A tryptophan lies on a helix lined with glutamates, offering a broad aromatic face in an acidic neighbourhood. This is our site on the target, NTP pyrophosphohydrolase MazG putative catalytic core domain-containing protein.

Here is the target: MMLSTRERCRAGVVVSGVVQDRRERIGTRPGRGPGRAEGHGGIIVTITNRQVAEHAFLLPLYEDDYFPDHVLDRGRAVLLRLCERIEAERPGDLAALYRMTEGATEEFNALEAEFEAAGSEIETVAREEIGEAFWFIAQAYGFADADGEQLIAAREW

And here is our starting minibinder, 66 residues long: MLSNVSKSKKKELRKIAKKILRKSPGRKELYKEYDEVAKDFSFEDRMAFFKILYELRIEKLEKELQ

Computed backbone of the complex, before any changes:
Amino acid sequence: MMLSTRERCRAGVVVSGVVQDRRERIGTRPGRGPGRAEGHGGIIVTITNRQVAEHAFLLPLYEDDYFPDHVLDRGRAVLLRLCERIEAERPGDLAALYRMTEGATEEFNALEAEFEAAGSEIETVAREEIGEAFWFIAQAYGFADADGEQLIAAREW
Amino acid sequence: MLSNVSKSKKKELRKIAKKILRKSPGRKELYKEYDEVAKDFSFEDRMAFFKILYELRIEKLEKELQ
Repeated sequence: MMLSTRERCRAGVVVSGVVQDRRERIGTRPGRGPGRAEGHGGIIVTITNRQVAEHAFLLPLYEDDYFPDHVLDRGRAVLLRLCERIEAERPGDLAALYRMTEGATEEFNALEAEFEAAGSEIETVAREEIGEAFWFIAQAYGFADADGEQLIAAREW
Repeated sequence: MLSNVSKSKKKELRKIAKKILRKSPGRKELYKEYDEVAKDFSFEDRMAFFKILYELRIEKLEKELQ
């Protein structure tokens, strides 16, 4: 079978939602949920932007069994910390924004080894979803003129 | 995100996505072809194209399981 487990499960999720229930055993509160770093159980503690707070970052990658949940959790944390930084520091122009996204992109570069250790990689699907996440963040905070390639220019993936 | 790509452009991208989906039935081959096709796209066109391709692939796989 050439279908990933997620792709087969997507077709079968409609059956009963069982796959989603099993996948959703991860906690939504501060704590030691599966694949979660200590101290980030409440990852979105100070985010005030409703669009960001309600956004399910990297969700398509979680639904694809090629990608390890615990590394995706770290990627989601990178994105949420970026959002917290933007809210706290309020970058005044694109250059300031790009310096922040450069840092976040470099954290994703560091995650590449963790993907590889789990038998995965930041390949085309992950690259496009991560890029879209950066784009979403820029739009959500009012940087309509942000260049999507500049947001992730420091990427090694 | 979707607001920056016209409906006419999306129709064009959808045609291209269907062609490469027929050409490359495996995941790895498909996304290699995607990279070749989309390398000269603007960021916004590439994002729209990726999303269209991804959704079409899921629809195709769901039909094959029915």

Every structure and binding effect here is inferred by computation, not observed in an experiment.

The binder's second and third helices cover the target helix running from Thr124 past that tryptophan, Trp135. Each trial makes substitutions in the baseline, the best design so far, and we keep them only if the variant ranks better.

## Trial 1

We begin with Phe50Ile + Glu62Asp, both in the binder's third helix. Phe50 rests against target Val125, Glu128 and Glu129; Glu62 has no lasting contact.

The variant ranks far worse. The binder shifts, and Ile50 reaches only Glu128. A shorter, branched side chain probably cannot cover what the ring does.

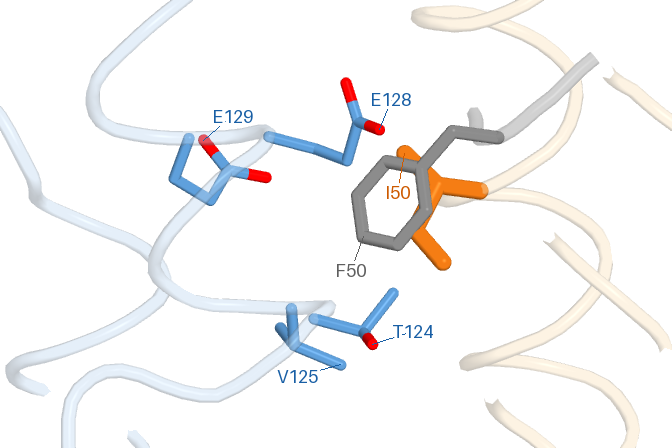
Phe50Ile, old side chain gray and new orange, with target Thr124, Val125, Glu128 and Glu129 in blue. Each close-up shows one of several predicted models, with close polar atoms joined by dashes; some don't hold up in repeat predictions, and the text doesn't count them.

## Trial 2

Met1Gln + Phe50Asn replaces the same ring, along with the terminal methionine lying against target Trp135 and Phe136.

Predicted affinity falls sharply. In a shifted pose, Gln1 holds nothing, while Asn50 touches target Glu128 and hydrogen-bonds to Glu129. That bond seems poor compensation for the lost nonpolar contact.

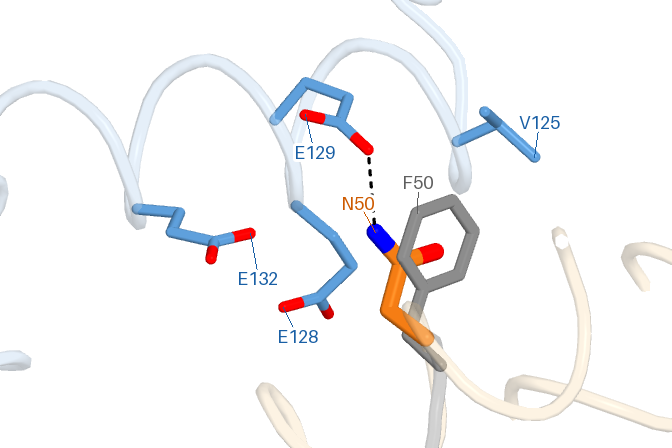
Phe50Asn with target Val125, Glu128, Glu129 and Glu132.

## Trial 3

Next comes Met1Val + Arg27Leu + Tyr34Gln + Glu44Ile. In the second helix, Arg27 forms a salt bridge with target Asp64, and Tyr34 leans on target Thr124 and Glu128. Glu44 grazes Trp135, which Met1 also contacts.

This ranks far worse, and the binder cannot be placed reliably. Losing the bridge and the ring may both matter.

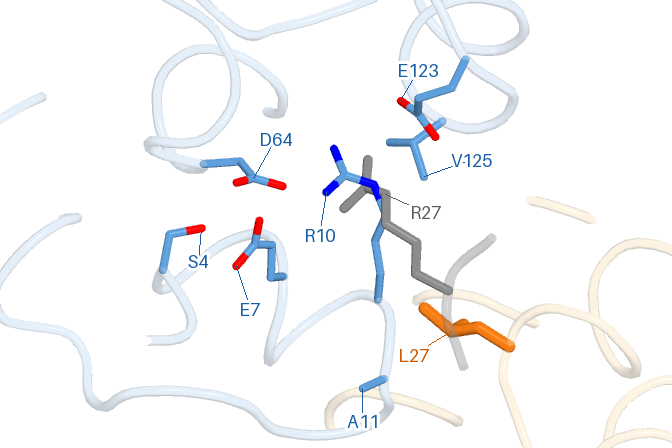
Arg27Leu near target Asp64, Glu123 and Val125.

## Trial 4

Now consider Phe43Ile + Arg46Asp, in the third helix. Phe43 nestles against target Trp135, Gly148 and Glu149, and Arg46 bridges target Glu128 and Glu149.

Predicted binding is much weaker, with no dependable pose. An aspartate facing those glutamates would presumably be repelled, and the missing ring may add to the cost.

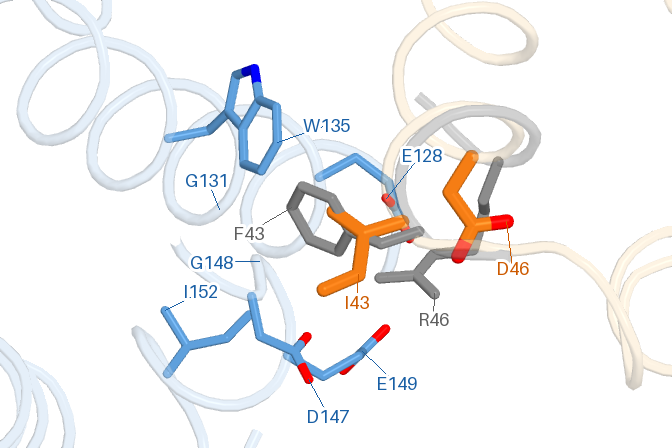
Phe43Ile + Arg46Asp overlaid on the baseline pose, with target Glu128, Trp135 and Glu149.

## Trial 5

In Met1Gln + Leu2Phe + Glu55Lys + Ile58Met, only Met1 starts with steady partners, target Trp135 and Phe136.

Predicted affinity rises sharply, and this becomes our baseline. Phe2 settles against target Glu132 and Trp135, and Gln1 hydrogen-bonds to Glu132. Lys55 stays free, Met58 skims target Met2, and the binder's unchanged Lys51 gains a salt bridge to target Glu129. Aromatic contact with the tryptophan is a plausible explanation, though no substitution is tested alone.

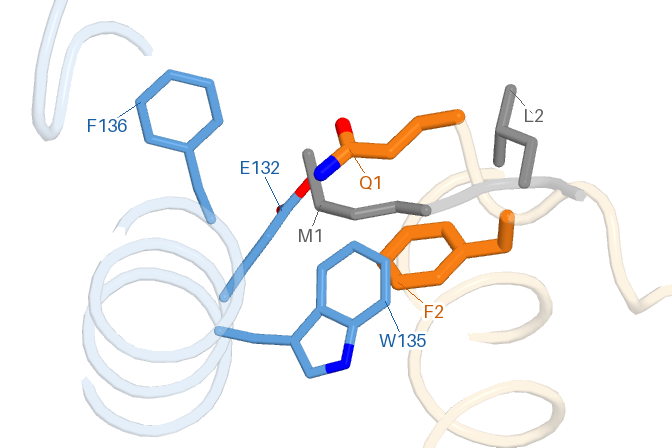
Met1Gln + Leu2Phe with target Glu132, Trp135 and Phe136.

## Trial 6

We turn to Tyr34Met + Asp35Gln + Lys51Arg + Met58Leu. Tyr34 now hydrogen-bonds to target Glu128, Asp35 engages target Thr124 and Arg127, and Lys51 bridges target Glu129 and Glu132. Met58 has only its glancing contact.

The set is predicted to be strongly deleterious, and its placement is uncertain. Since arginine preserves the charge at 51, suspicion falls more on positions 34 and 35.

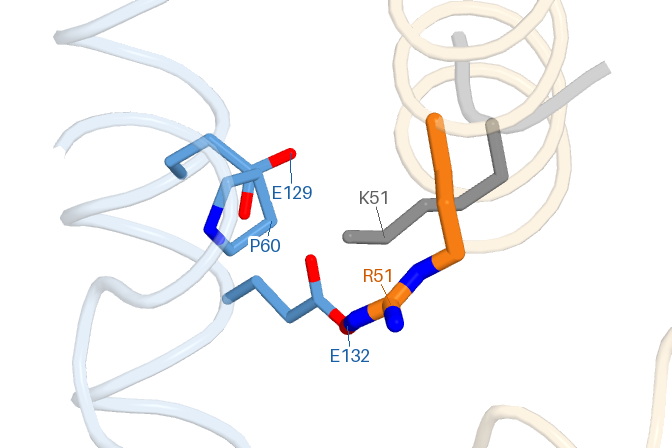
Lys51Arg with target Pro60, Glu129 and Glu132.

## Trial 7

Take Tyr31Phe + Phe41Met + Lys63Arg + Leu65Ala. Only Tyr31, in the second helix, consistently meets the target, at Thr124 and Val125.

The variant ranks worse. Phe31 keeps both partners. Elsewhere, binder Asp35 comes near the like-charged target Glu128, while binder Tyr54 gains a hydrogen bond to target Asp64. These mixed changes offer no clear explanation.

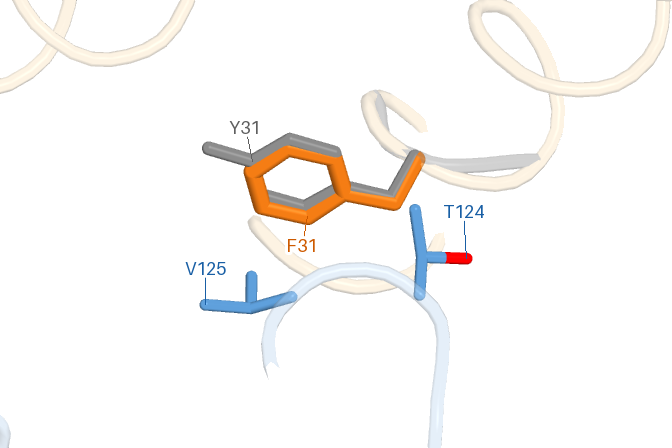
Tyr31Phe with target Thr124 and Val125, the baseline overlaid on the new pose.

## Trial 8

Phe2Leu + Glu44Asp + Phe50Val + Leu65Lys replaces the rings lying on target Trp135 and Val125. Glu44 only brushes Trp135, and Leu65 is unengaged.

This is expected to reduce affinity greatly. Leu2 lets go, Val50 misses target Glu129, and binder Arg27 loses a salt bridge to target Glu123. Smaller hydrophobic side chains apparently lack the rings' reach.

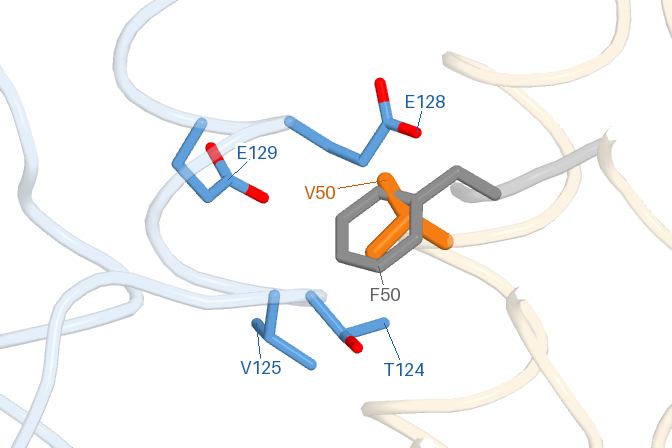
Phe50Val with target Thr124, Val125, Glu128 and Glu129.

## Trial 9

What about Tyr31Ala + Arg46Lys + Met47Arg + Phe50Asn? Tyr31 and Phe50 share target Val125, Arg46 holds its glutamates, and Met47 lies along target Glu128 and Glu132.

It ranks far worse. The binder sits differently, with Lys46 unpaired, Asn50 against target Arg127 and Arg47 just reaching target Glu156. Stripping away so much nonpolar surface probably undoes the original fit.

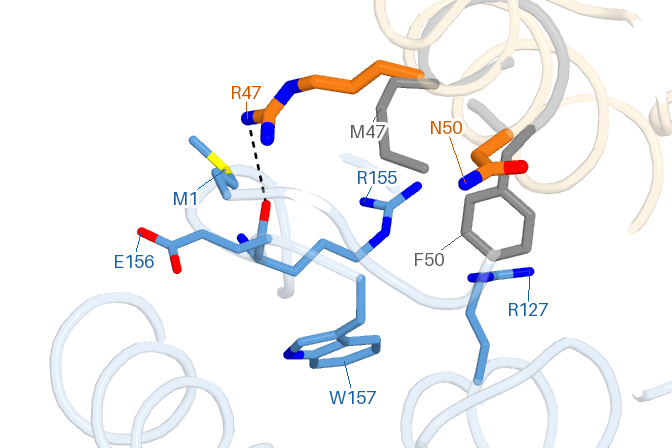
Met47Arg + Phe50Asn with target Arg127 and Glu156, the baseline overlaid on the new pose.

## Trial 10

Ser24Tyr + Leu65Ala alters a binder loop and the end of the third helix. Neither original residue has a stable target partner.

The pair is predicted to be beneficial, so it joins the baseline. Neither new residue engages the target, which leaves the gain unexplained by contacts.

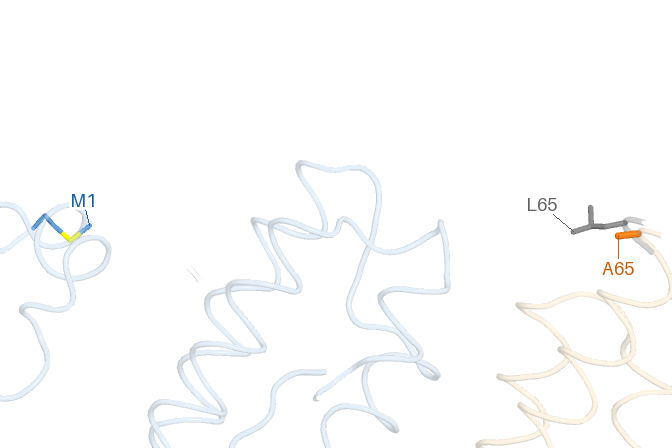
Leu65Ala with target Met1.

## Trial 11

Here we have Phe2Leu + Gly26Glu + Glu36Lys + Tyr54Arg. Phe2 contacts target Glu132 and Trp135, and Tyr54, in the third helix, covers target Val125. The others are unengaged.

Predicted binding is weaker. The pose moves, and Arg54 keeps Val125, bridges target Asp64 and Glu129, and hydrogen-bonds to the target backbone at Pro60. However, Leu2 detaches and binder Lys51 loses Glu129, which may outweigh those gains.

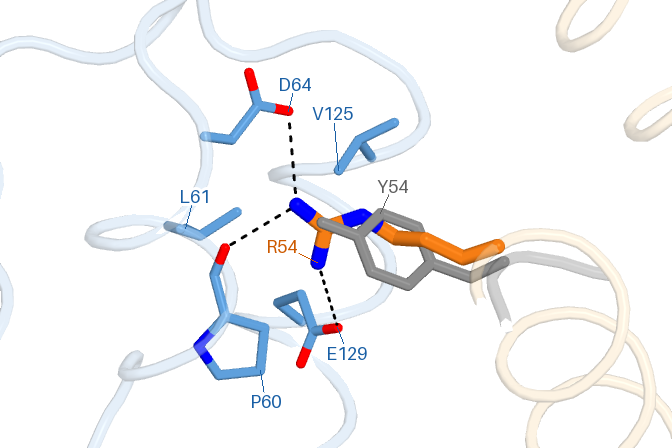
Tyr54Arg with target Pro60, Asp64, Val125 and Glu129.

## Trial 12

With Asp35Glu + Lys51Glu, we lengthen the acid paired with target Arg127 and reverse the charge facing target Glu129 and Glu132.

Predicted affinity falls. Glu35 retains the salt bridge and the hydrogen bond to target Thr124, whereas Glu51 loses its partners. The charge reversal is therefore the likelier cause.

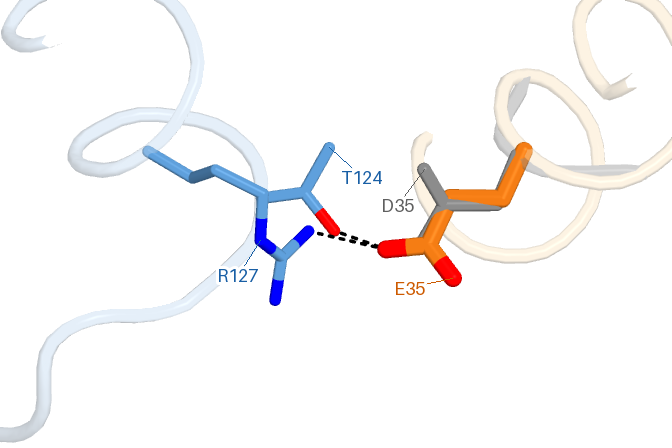
Asp35Glu with target Thr124 and Arg127, the baseline overlaid on the new pose.

## Trial 13

Gln1Met + Asn4Lys takes us back to the binder's N-terminus. Gln1 now only grazes target Glu132, and Asn4 has no regular partner.

The change is predicted to be about neutral, so the baseline stays. Met1 contacts target Glu132, Trp135 and Phe136, and Lys4 brushes target Ala144. Perhaps, with binder Phe2 already there, further coverage adds little.

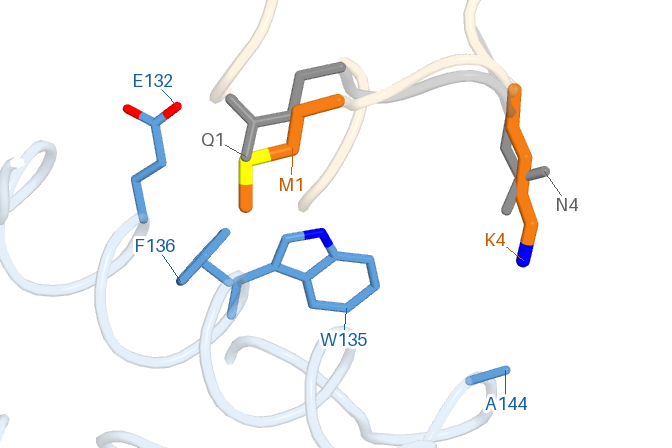
Gln1Met + Asn4Lys with target Glu132, Trp135, Phe136 and Ala144.

## Trial 14

Next is Tyr34Arg + Asp35Leu + Phe50Met + Lys51Ile. Together, the original residues line the target helix from Thr124 to Glu132.

This ranks far worse, and no trustworthy pose emerges. Leucine and isoleucine cannot form the old salt bridges, and both rings are gone; any of these losses could contribute.

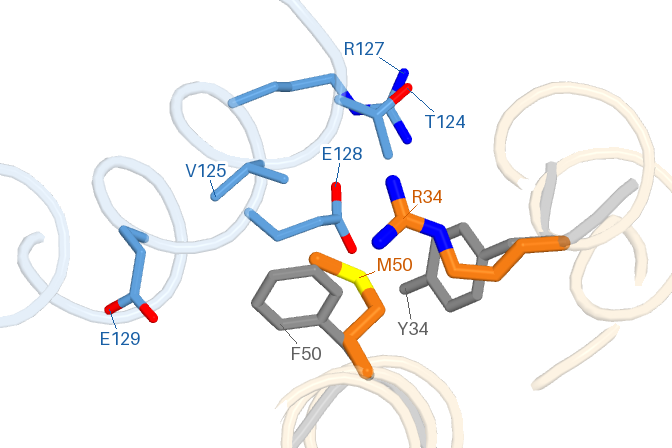
Tyr34Arg + Phe50Met overlaid on the baseline pose, with target Thr124, Val125, Glu128 and Glu129.

## Trial 15

Met47His + Tyr54Leu changes the methionine lying along target Glu128 and Glu132 and the ring on target Val125.

Predicted affinity falls steeply. His47 hydrogen-bonds to Glu132 but gives up Glu128, and Leu54 leaves Val125, scarcely reaching target Glu129. Again, a new hydrogen bond appears not to repay lost packing.

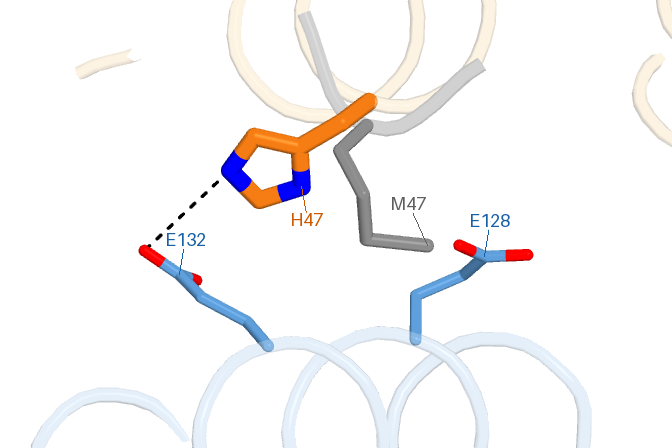
Met47His with target Glu128 and Glu132.

## Trial 16

Consider Phe2Tyr + Tyr31Trp + Phe43Val + Glu44Arg. Phe2, Phe43 and Glu44 all touch target Trp135, while Tyr31 sits on target Thr124 and Val125.

Predicted binding is far weaker. Trp31 keeps its partners in a shifted pose, but Tyr2, Val43 and Arg44 all disengage. Losing their hold on the target's tryptophan is the probable reason.

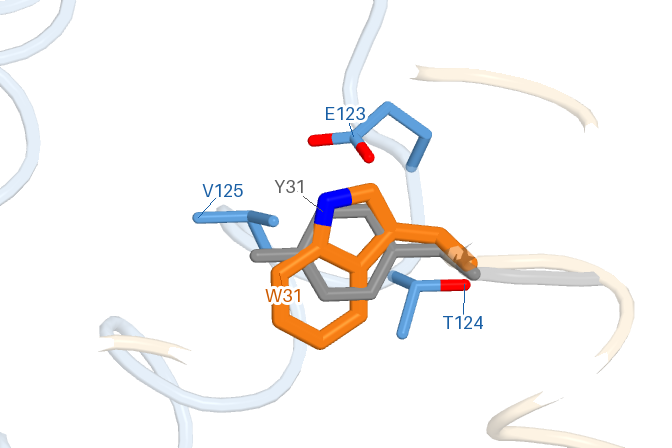
Tyr31Trp with target Glu123, Thr124 and Val125, the baseline overlaid on the new pose.

## Trial 17

In Arg27Asn + Tyr31Phe + Glu44Leu + Arg46Met, the outgoing Arg27 bridges target Asp64 and Glu123, and Arg46 bridges target Glu128 and Glu149. Tyr31 and Glu44 sit as just described.

This is expected to reduce affinity substantially. The binder's position is unresolved, plausibly because neutral side chains cannot replace the arginines against so acidic a surface.

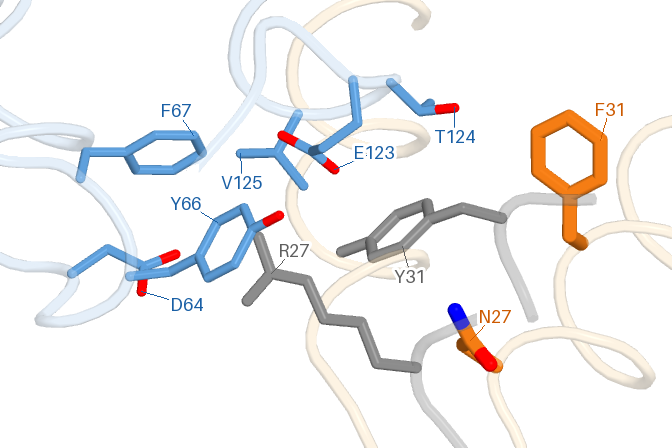
Arg27Asn + Tyr31Phe overlaid on the baseline pose, with target Asp64, Glu123, Thr124 and Val125.

## What the target wants

The best design comes from trial 10 and ranks far better than the start. It carries Met1Gln + Leu2Phe + Ser24Tyr + Glu55Lys + Ile58Met + Leu65Ala.

Here is its sequence: QFSNVSKSKKKELRKIAKKILRKYPGRKELYKEYDEVAKDFSFEDRMAFFKILYKLRMEKLEKEAQ

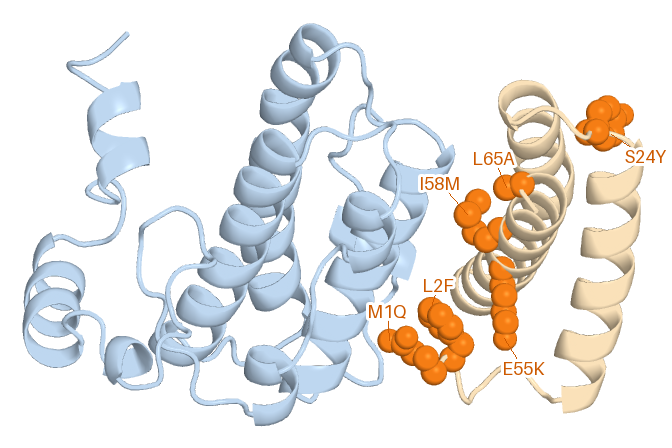
The final complex, target pale blue and binder pale orange, with side chains that differ from the start as orange spheres.

Because substitutions come in groups, our lessons about single positions are inferences. The predictions favor aromatic coverage: binder Phe2 and Phe43 against target Trp135, and binder Tyr31, Tyr34, Phe50 and Tyr54 over the target's Thr124, Val125 and Glu128 patch. Binder Met47 adds flexible, nonpolar contact along the glutamates, while position 1 seems to accept glutamine or methionine.

They also favor complementary charges. Binder Arg27 faces target Asp64 and Glu123, Arg46 faces Glu128 and Glu149, and Lys51 faces Glu129 and Glu132, while an acid at binder position 35 answers target Arg127.

They disfavor shrinking the rings, neutralizing or reversing those charges, and trading broad packing for an isolated hydrogen bond.